The target is the RNA polymerase-binding protein Rnk from Steroidobacteraceae.

Target sequence: MRDHPIVISEPDARVLRGLLSARATRGHDQEHLEELSLELERAQVLKPEQVAADVVTMHKPLRILDLSNGSRQELTLVGPADANVSARRISVLAPLGTALLGYREGDEVEWLMPGGVRRIRIESVQSAHVGAH

Starting minibinder sequence: PEEAIRRLQREHEIPDELWRRIVREFMRFLRRQGAGPEDPDFEEEFADYAGTLMFYIDDQLAKYRQ

In silico complex, binder last:
Amino acid sequence: MRDHPIVISEPDARVLRGLLSARATRGHDQEHLEELSLELERAQVLKPEQVAADVVTMHKPLRILDLSNGSRQELTLVGPADANVSARRISVLAPLGTALLGYREGDEVEWLMPGGVRRIRIESVQSAHVGAH
Amino acid sequence: PEEAIRRLQREHEIPDELWRRIVREFMRFLRRQGAGPEDPDFEEEFADYAGTLMFYIDDQLAKYRQ
């Protein structure tokens, strides 16, 4: 768990609480979702216009660097129903999504893959197209 | 969802031996996370883990081709 709360918008917090509640009623909760629930309880919840531009939020494209192999990927965090891996839209409930949400450009985060924990760096967060230009 | 996984093997030209290991390890990983195919909610959970599989495939291919 990080030293300070993650930052999240009010609409995103509402969506995530609904998604997590629905998943909790099915029994076998995944550990990454339990961690997200705890992070959400302590999160700094702001109006969308108050969330800094460099914070990873839902629907804001970002680029990550995998520190183990130097590869870079662009992706956008979305709700599970909107996920499309070929379109680089990753579910916010995926392990990678829960590891990224609410962190900032320059942050390094860990996430669990087959074969072990991977470390990635958030290289850039782009403005959401709805709120920019 | 199973069709999307099979398409990944073809698109990445993954040798059958490597592919079987990737799928076996990924499914073992999912079961440890409580998200295996025997879970009644597997289709929804698979969507959550599809990105993990994509990253795992890339990682394994990079190691295999070294």

All structures and outcomes here come from computational prediction, not from laboratory measurement.

## Variant 1

Q: Binder G51, in helix 3, only grazes target V85 and I90. What does G51S do?

A: Predicted affinity increases. Serine rests against target I90, probably filling space that glycine leaves empty, and it may also steady the helix. The G51S variant becomes the working design.

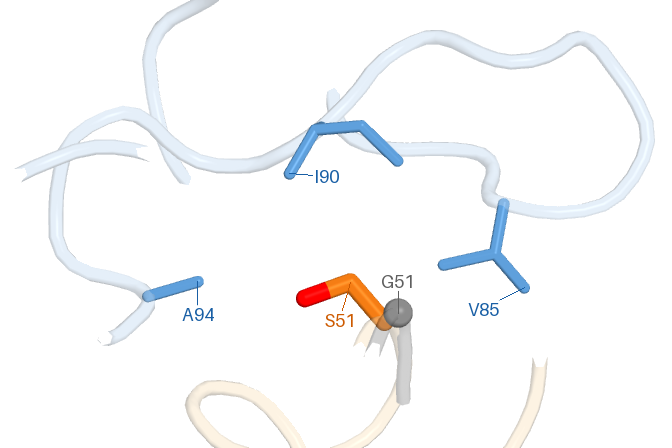
G51S with target V85, I90 and A94, showing the old side chain in gray, the new one in orange and target residues in blue. Only one of the repeated predictions is pictured each time, with dashes for its possible hydrogen bonds; the text follows the consensus of the predictions, so the two can differ.

## Variant 2

Q: Binder F29, in helix 2, lies against target L112, M113 and P114, while binder S51 touches target I90. How does F29L+S51F compare?

A: Predicted binding is essentially unchanged, and neither mutation is kept. Leucine retains all three partners, and F51 reaches target L75, V85, I90, L96 and W111. Binder F55 loses target L96, so the new ring may partly compete with its neighbor, or the two mutations may offset each other.

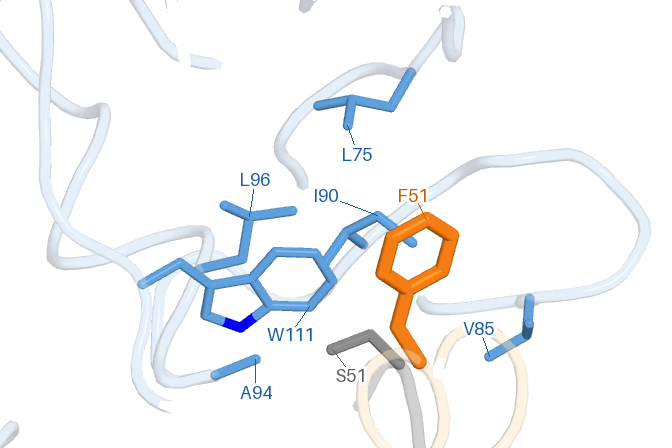
S51F among target L75, V85, I90, L96 and W111.

## Variant 3

Q: Binder Y49, in helix 3, hydrogen-bonds to target Q30 and touches H32 and P95. Binder F29 covers the target's L112–P114 stretch. What follows from F29V+Y49M?

A: Predicted affinity decreases sharply, and the working design stands. The binder cannot be placed reliably, so there are no new contacts to interpret. Removing two aromatic rings plausibly costs too much packing, though their shares cannot be separated.

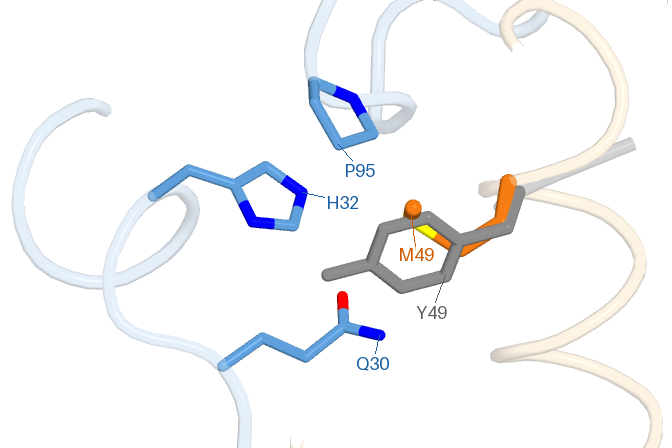
Y49M with target Q30, H32 and P95.

## Variant 4

Q: Binder Y56, in helix 3, sits against target M113 and P114. What is the effect of Y56W?

A: Predicted binding stays about the same, so tyrosine remains. Tryptophan meets the same two residues, while binder T52 shifts from target W111 and M113 to P114. Either aromatic ring seems sufficient to cover this patch.

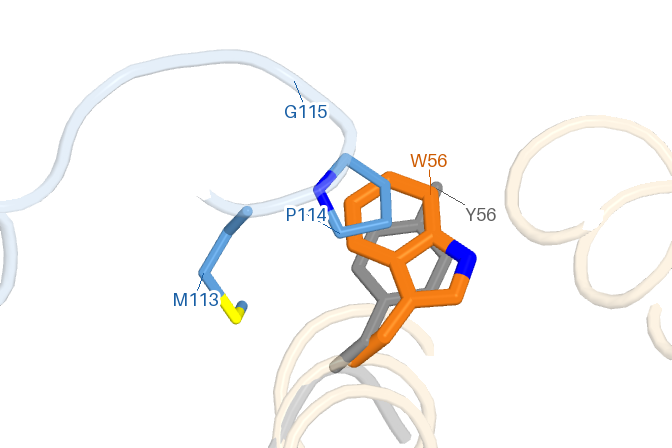
Y56W beside target M113, P114 and G115.

## Variant 5

Q: Binder E44, in helix 3, forms salt bridges with target R23 and R26, and binder F29 contacts target L112–P114. How does F29I+E44D fare?

A: The pair is predicted to weaken binding greatly and is dropped. No dependable model of the complex emerges. Isoleucine, branched near the backbone, may fit poorly where the ring lay, or the shorter aspartate may miss an arginine. This variant alone cannot say which matters.

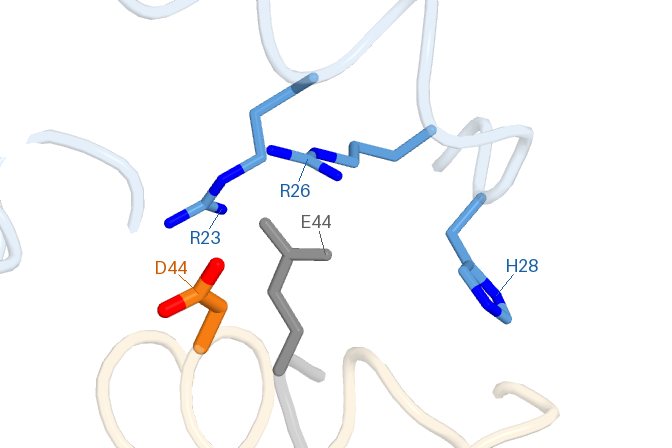
E44D with target R23, R26 and H28.

## Variant 6

Q: Binder F29 again starts on target L112–P114, and binder E44 on target R23 and R26. What happens with F29Y+E44D?

A: Predicted affinity holds roughly level, and the working design stays. Tyrosine preserves the ring contacts and hydrogen-bonds to the backbone of target L112, while aspartate bridges only to R26. Since variant 5 also carries E44D, the difference points to isoleucine at position 29 as its problem.

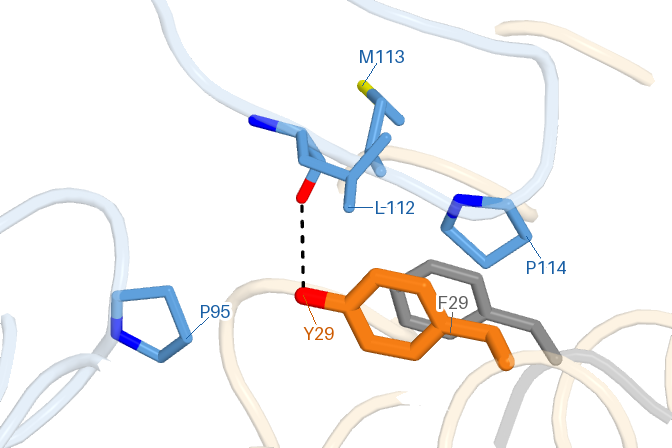
F29Y with target P95, L112, M113 and P114.

## Variant 7

Q: In helix 3, binder E45 hydrogen-bonds to target H28, and binder A50 lies at the edge of contact with target V85. What does E45K+A50E do?

A: Predicted binding is greatly improved, and both mutations join G51S in the working design. K45 lies along target H28 and Q30, and E50 against V85. Binder E11 gains a hydrogen bond to target S86, and binder Q33 a backbone hydrogen bond to target Q30. Lysine may suit the acidic neighborhood of target D29, and glutamate offers more surface than alanine, but neither can be credited alone.

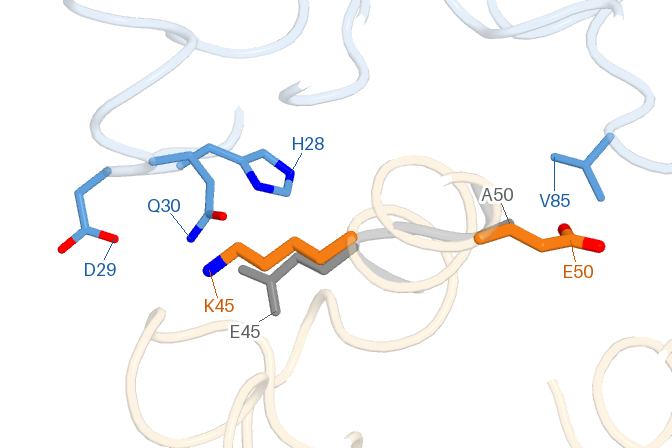
E45K+A50E with target H28, D29, Q30 and V85.

## Variant 8

Q: Binder F26, in helix 2, just brushes target P114, while binder Y56 covers target M113 and P114. What is the result of F26L+Y56I?

A: It is predicted to destabilize the complex severely and is set aside. L26 makes no consistent target contact, and I56 keeps P114 but loses M113. Reduced coverage of this target loop is a likely cause, although F26 may also support the binder's own fold.

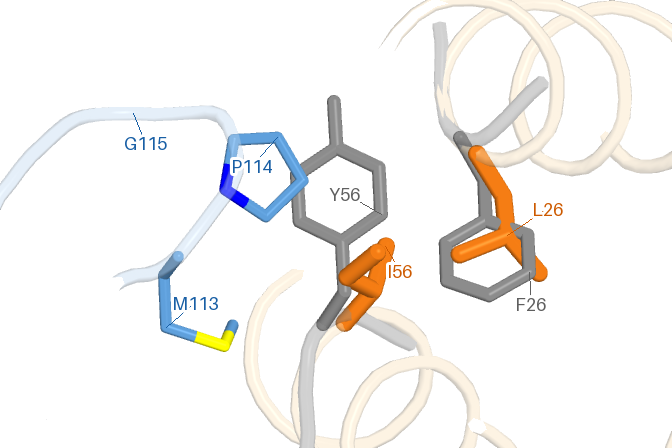
F26L+Y56I near target M113, P114 and G115.

## Variant 9

Q: Binder D41, in a loop, has only marginal contact with target R26 and H28. Does the charge reversal D41R matter?

A: Predicted binding is effectively unchanged, and D41 is retained. Arginine leans on target R26 and hydrogen-bonds to the H28 backbone, while binder K45 gives up target H28 and gains a hydrogen bond to Q30. The exchanges may simply balance.

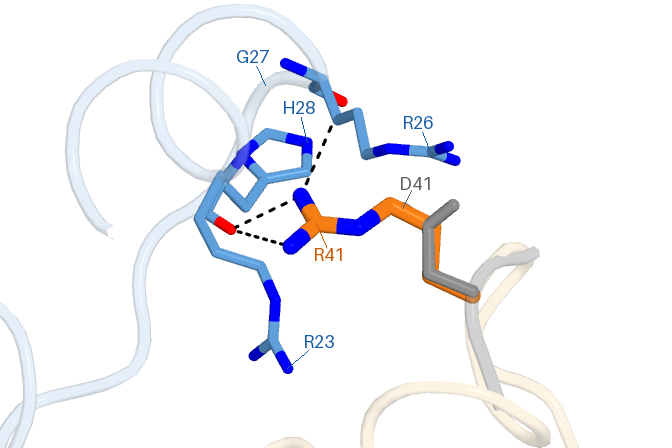
D41R with target R23, R26, G27 and H28.

## Variant 10

Q: In helix 2, binder E25 skims target P114, and binder F29 spans target L112–P114. How does E25Q+F29Q compare?

A: Predicted affinity decreases steeply, so neither is adopted. Q25 remains peripheral. Q29 hydrogen-bonds to the backbone of target L112 but no longer packs against that residue. A polar bond seems a poor replacement for the ring's nonpolar surface, though E25Q may contribute.

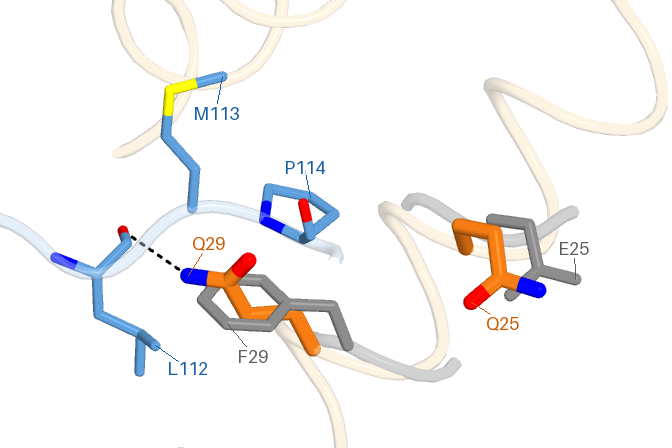
E25Q+F29Q beside target L112, M113 and P114.

## Variant 11

Q: Binder D48, in helix 3, forms a salt bridge with target R23 and touches L93. What does D48H do?

A: The mutation is predicted to weaken binding, and aspartate stays. Histidine touches both target residues, but the salt bridge is gone. As histidine is mostly neutral, this suggests that the negative charge is what counts here.

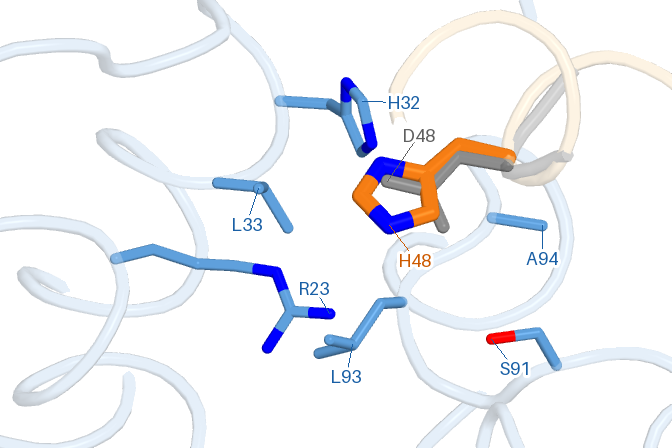
D48H with target R23, H32, S91 and L93.

## Variant 12

Q: The ring of binder F29 meets target L112, M113 and P114. What is the effect of F29N alone?

A: Predicted binding is reduced, and F29 remains. Asparagine reaches only target P114, and binder Q33 picks up target L112 while losing its bond to Q30. A short polar side chain apparently cannot cover this nonpolar stretch.

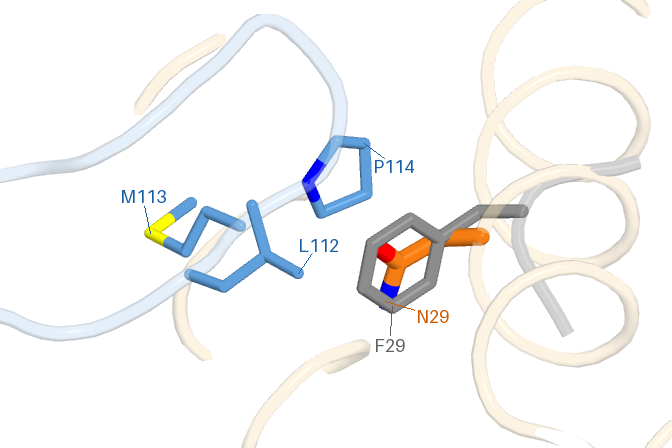
F29N with target L112, M113 and P114.

## Variant 13

Q: Binder F29 and Y56 share target M113 and P114, and F29 also reaches target L112. How does F29Y+Y56I fare?

A: Predicted affinity decreases by a wide margin, and the pair is discarded. Y29 trades packing against target L112 for a bond to its backbone, and I56 again loses M113. Because F29Y is tolerated in variant 6 and Y56I also appears in variant 8, losing the ring at 56 is the likelier cause.

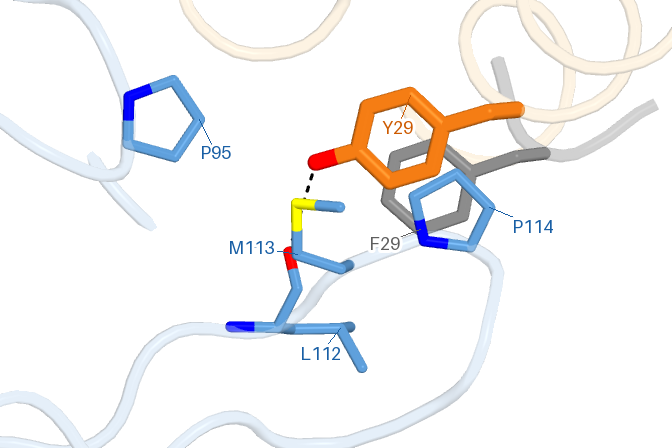
F29Y beside target P95, L112, M113 and P114.

## Variant 14

Q: Binder L8, in helix 1, lightly touches target V85 and S86, while binder F29 rests on target L112–P114. What follows from L8V+F29Q?

A: Predicted binding is strongly reduced, leaving the working design as it is. V8 has no lasting target contact, and Q29 loses L112. The hydrogen bonds from binder E11 and Q33 also disappear. The parallel with variant 10 implicates F29Q without clearing L8V.

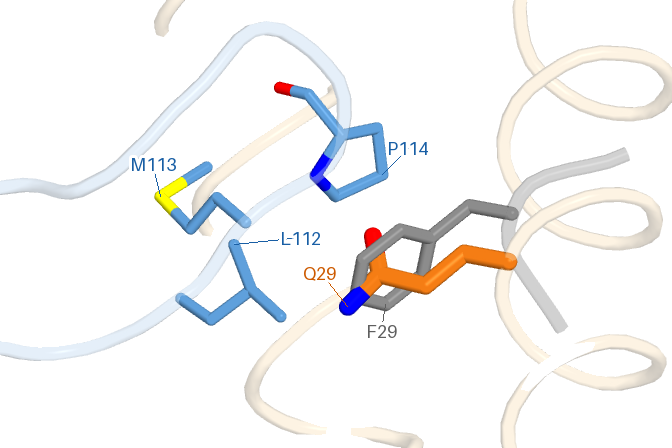
F29Q with target L112, M113 and P114.

## Variant 15

Q: In helix 3, binder T52 touches target W111 and M113, and binder F55 nestles among target I64, Q73, L96 and W111. What does T52I+F55M do?

A: The pair is predicted to destabilize the complex substantially and is not kept. I52 contacts target P95, W111 and P114. M55 touches target W111 and M113 but leaves I64, Q73 and L96. Vacating that pocket may explain the loss, as may crowding by isoleucine.

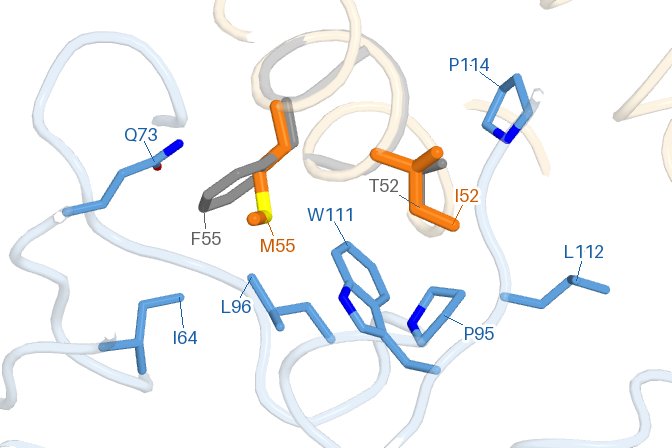
T52I+F55M among target I64, Q73, P95, L96, W111 and P114.

## Variant 16

Q: Binder Q33, in helix 2, makes a backbone hydrogen bond to target Q30. How does Q33N compare?

A: Predicted affinity is about the same, so Q33 stays. Asparagine makes the same bond, which is reasonable for an interaction that need not depend on side-chain length.

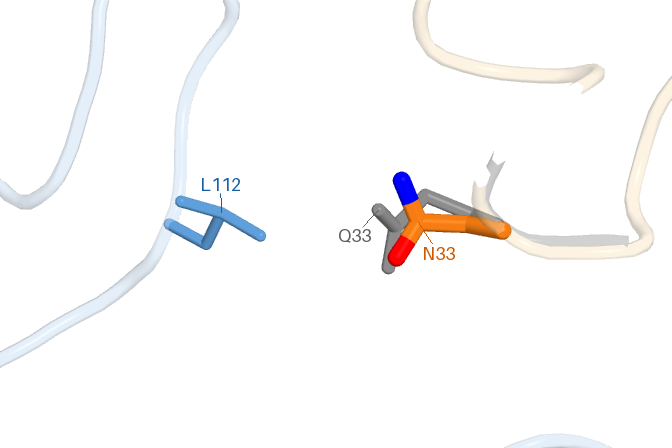
Q33N near target L112.

## Variant 17

Q: Binder I14, in a loop, has no regular target partner, while binder D58, in helix 3, hydrogen-bonds to target Q73. What happens with I14V+D58E?

A: The pair is predicted to strengthen binding, and both enter the working design. V14 still lacks a steady partner. E58 keeps the bond to target Q73 and adds a salt bridge with R88. Glutamate's longer reach is the likelier explanation, although neither mutation is tested alone.

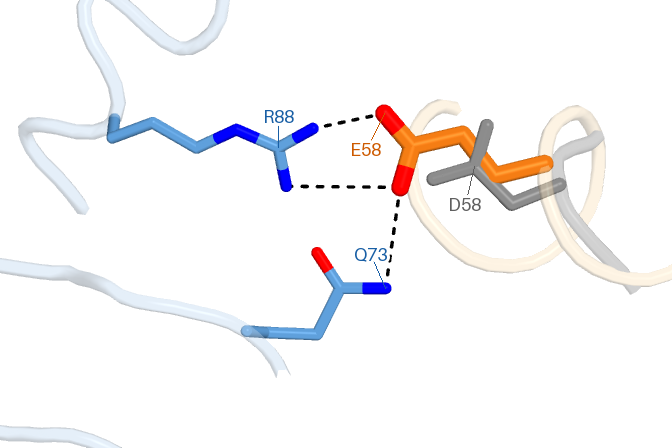
D58E with target Q73 and R88.

## Variant 18

Q: Binder F26 scarcely reaches target P114, whereas binder F29 lies across target L112–P114. What is the result of F26Y+F29V?

A: Predicted binding is greatly reduced, and neither is carried forward. Y26 remains marginal, V29 touches only target P114, and binder Q33 loses its bond to target Q30. Valine is probably too short to span the site, consistent with variant 3, though F26Y may add to the loss.

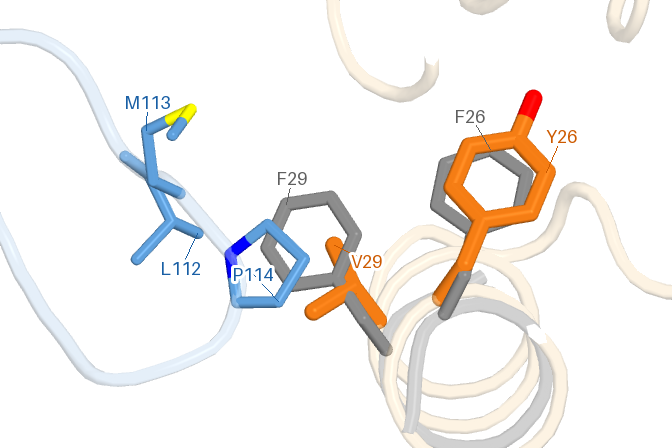
F26Y+F29V with target L112, M113 and P114.

## The resulting design

The best design overall is I14V+E45K+A50E+G51S+D58E, with much higher predicted affinity than the start and a confidently modelled interface.

Final sequence: PEEAIRRLQREHEVPDELWRRIVREFMRFLRRQGAGPEDPDFEEKFADYESTLMFYIEDQLAKYRQ

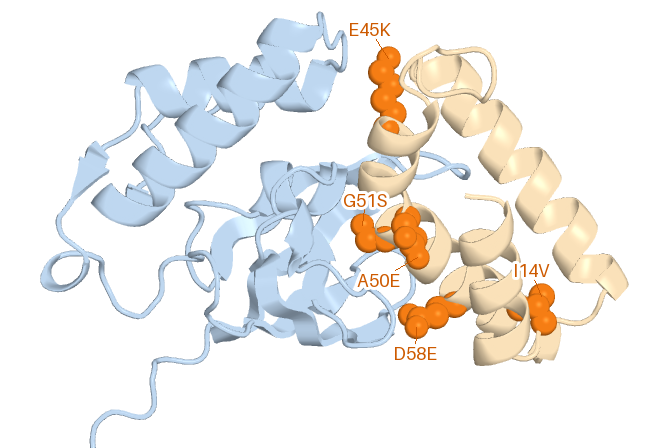
The whole final complex, with the target in pale blue, the binder in pale orange and side chains that differ from the start as orange spheres.

The predictions favor a binder whose helix 3 carries most of the interface, supported by position 29 in helix 2. Aromatic rings suit the target's L112–P114 stretch: phenylalanine or tyrosine at binder position 29, where leucine also appears tolerated, and tyrosine or tryptophan at 56. Binder Y49, against target H32 and P95, and binder F55, against target L96 and W111, seem worth preserving, though each is changed only in a pair. At 51, serine is preferred to glycine beside target I90.

Around this core, the predictions favor complementary charges. Binder E44 and D48 pair with target R23, E44 also with R26, binder E58 with target R88, and binder D59 with target R118. Binder K45, which bridges to target D29 in the final model, is favored together with binder E50 against target V85.

The changes to avoid, by these predictions, are polar amides, valine or isoleucine at binder position 29, isoleucine at 56, and loss of the acid at 48. Extra bulk, whether phenylalanine at 51 or tryptophan at 56, brings no evident gain in predicted affinity.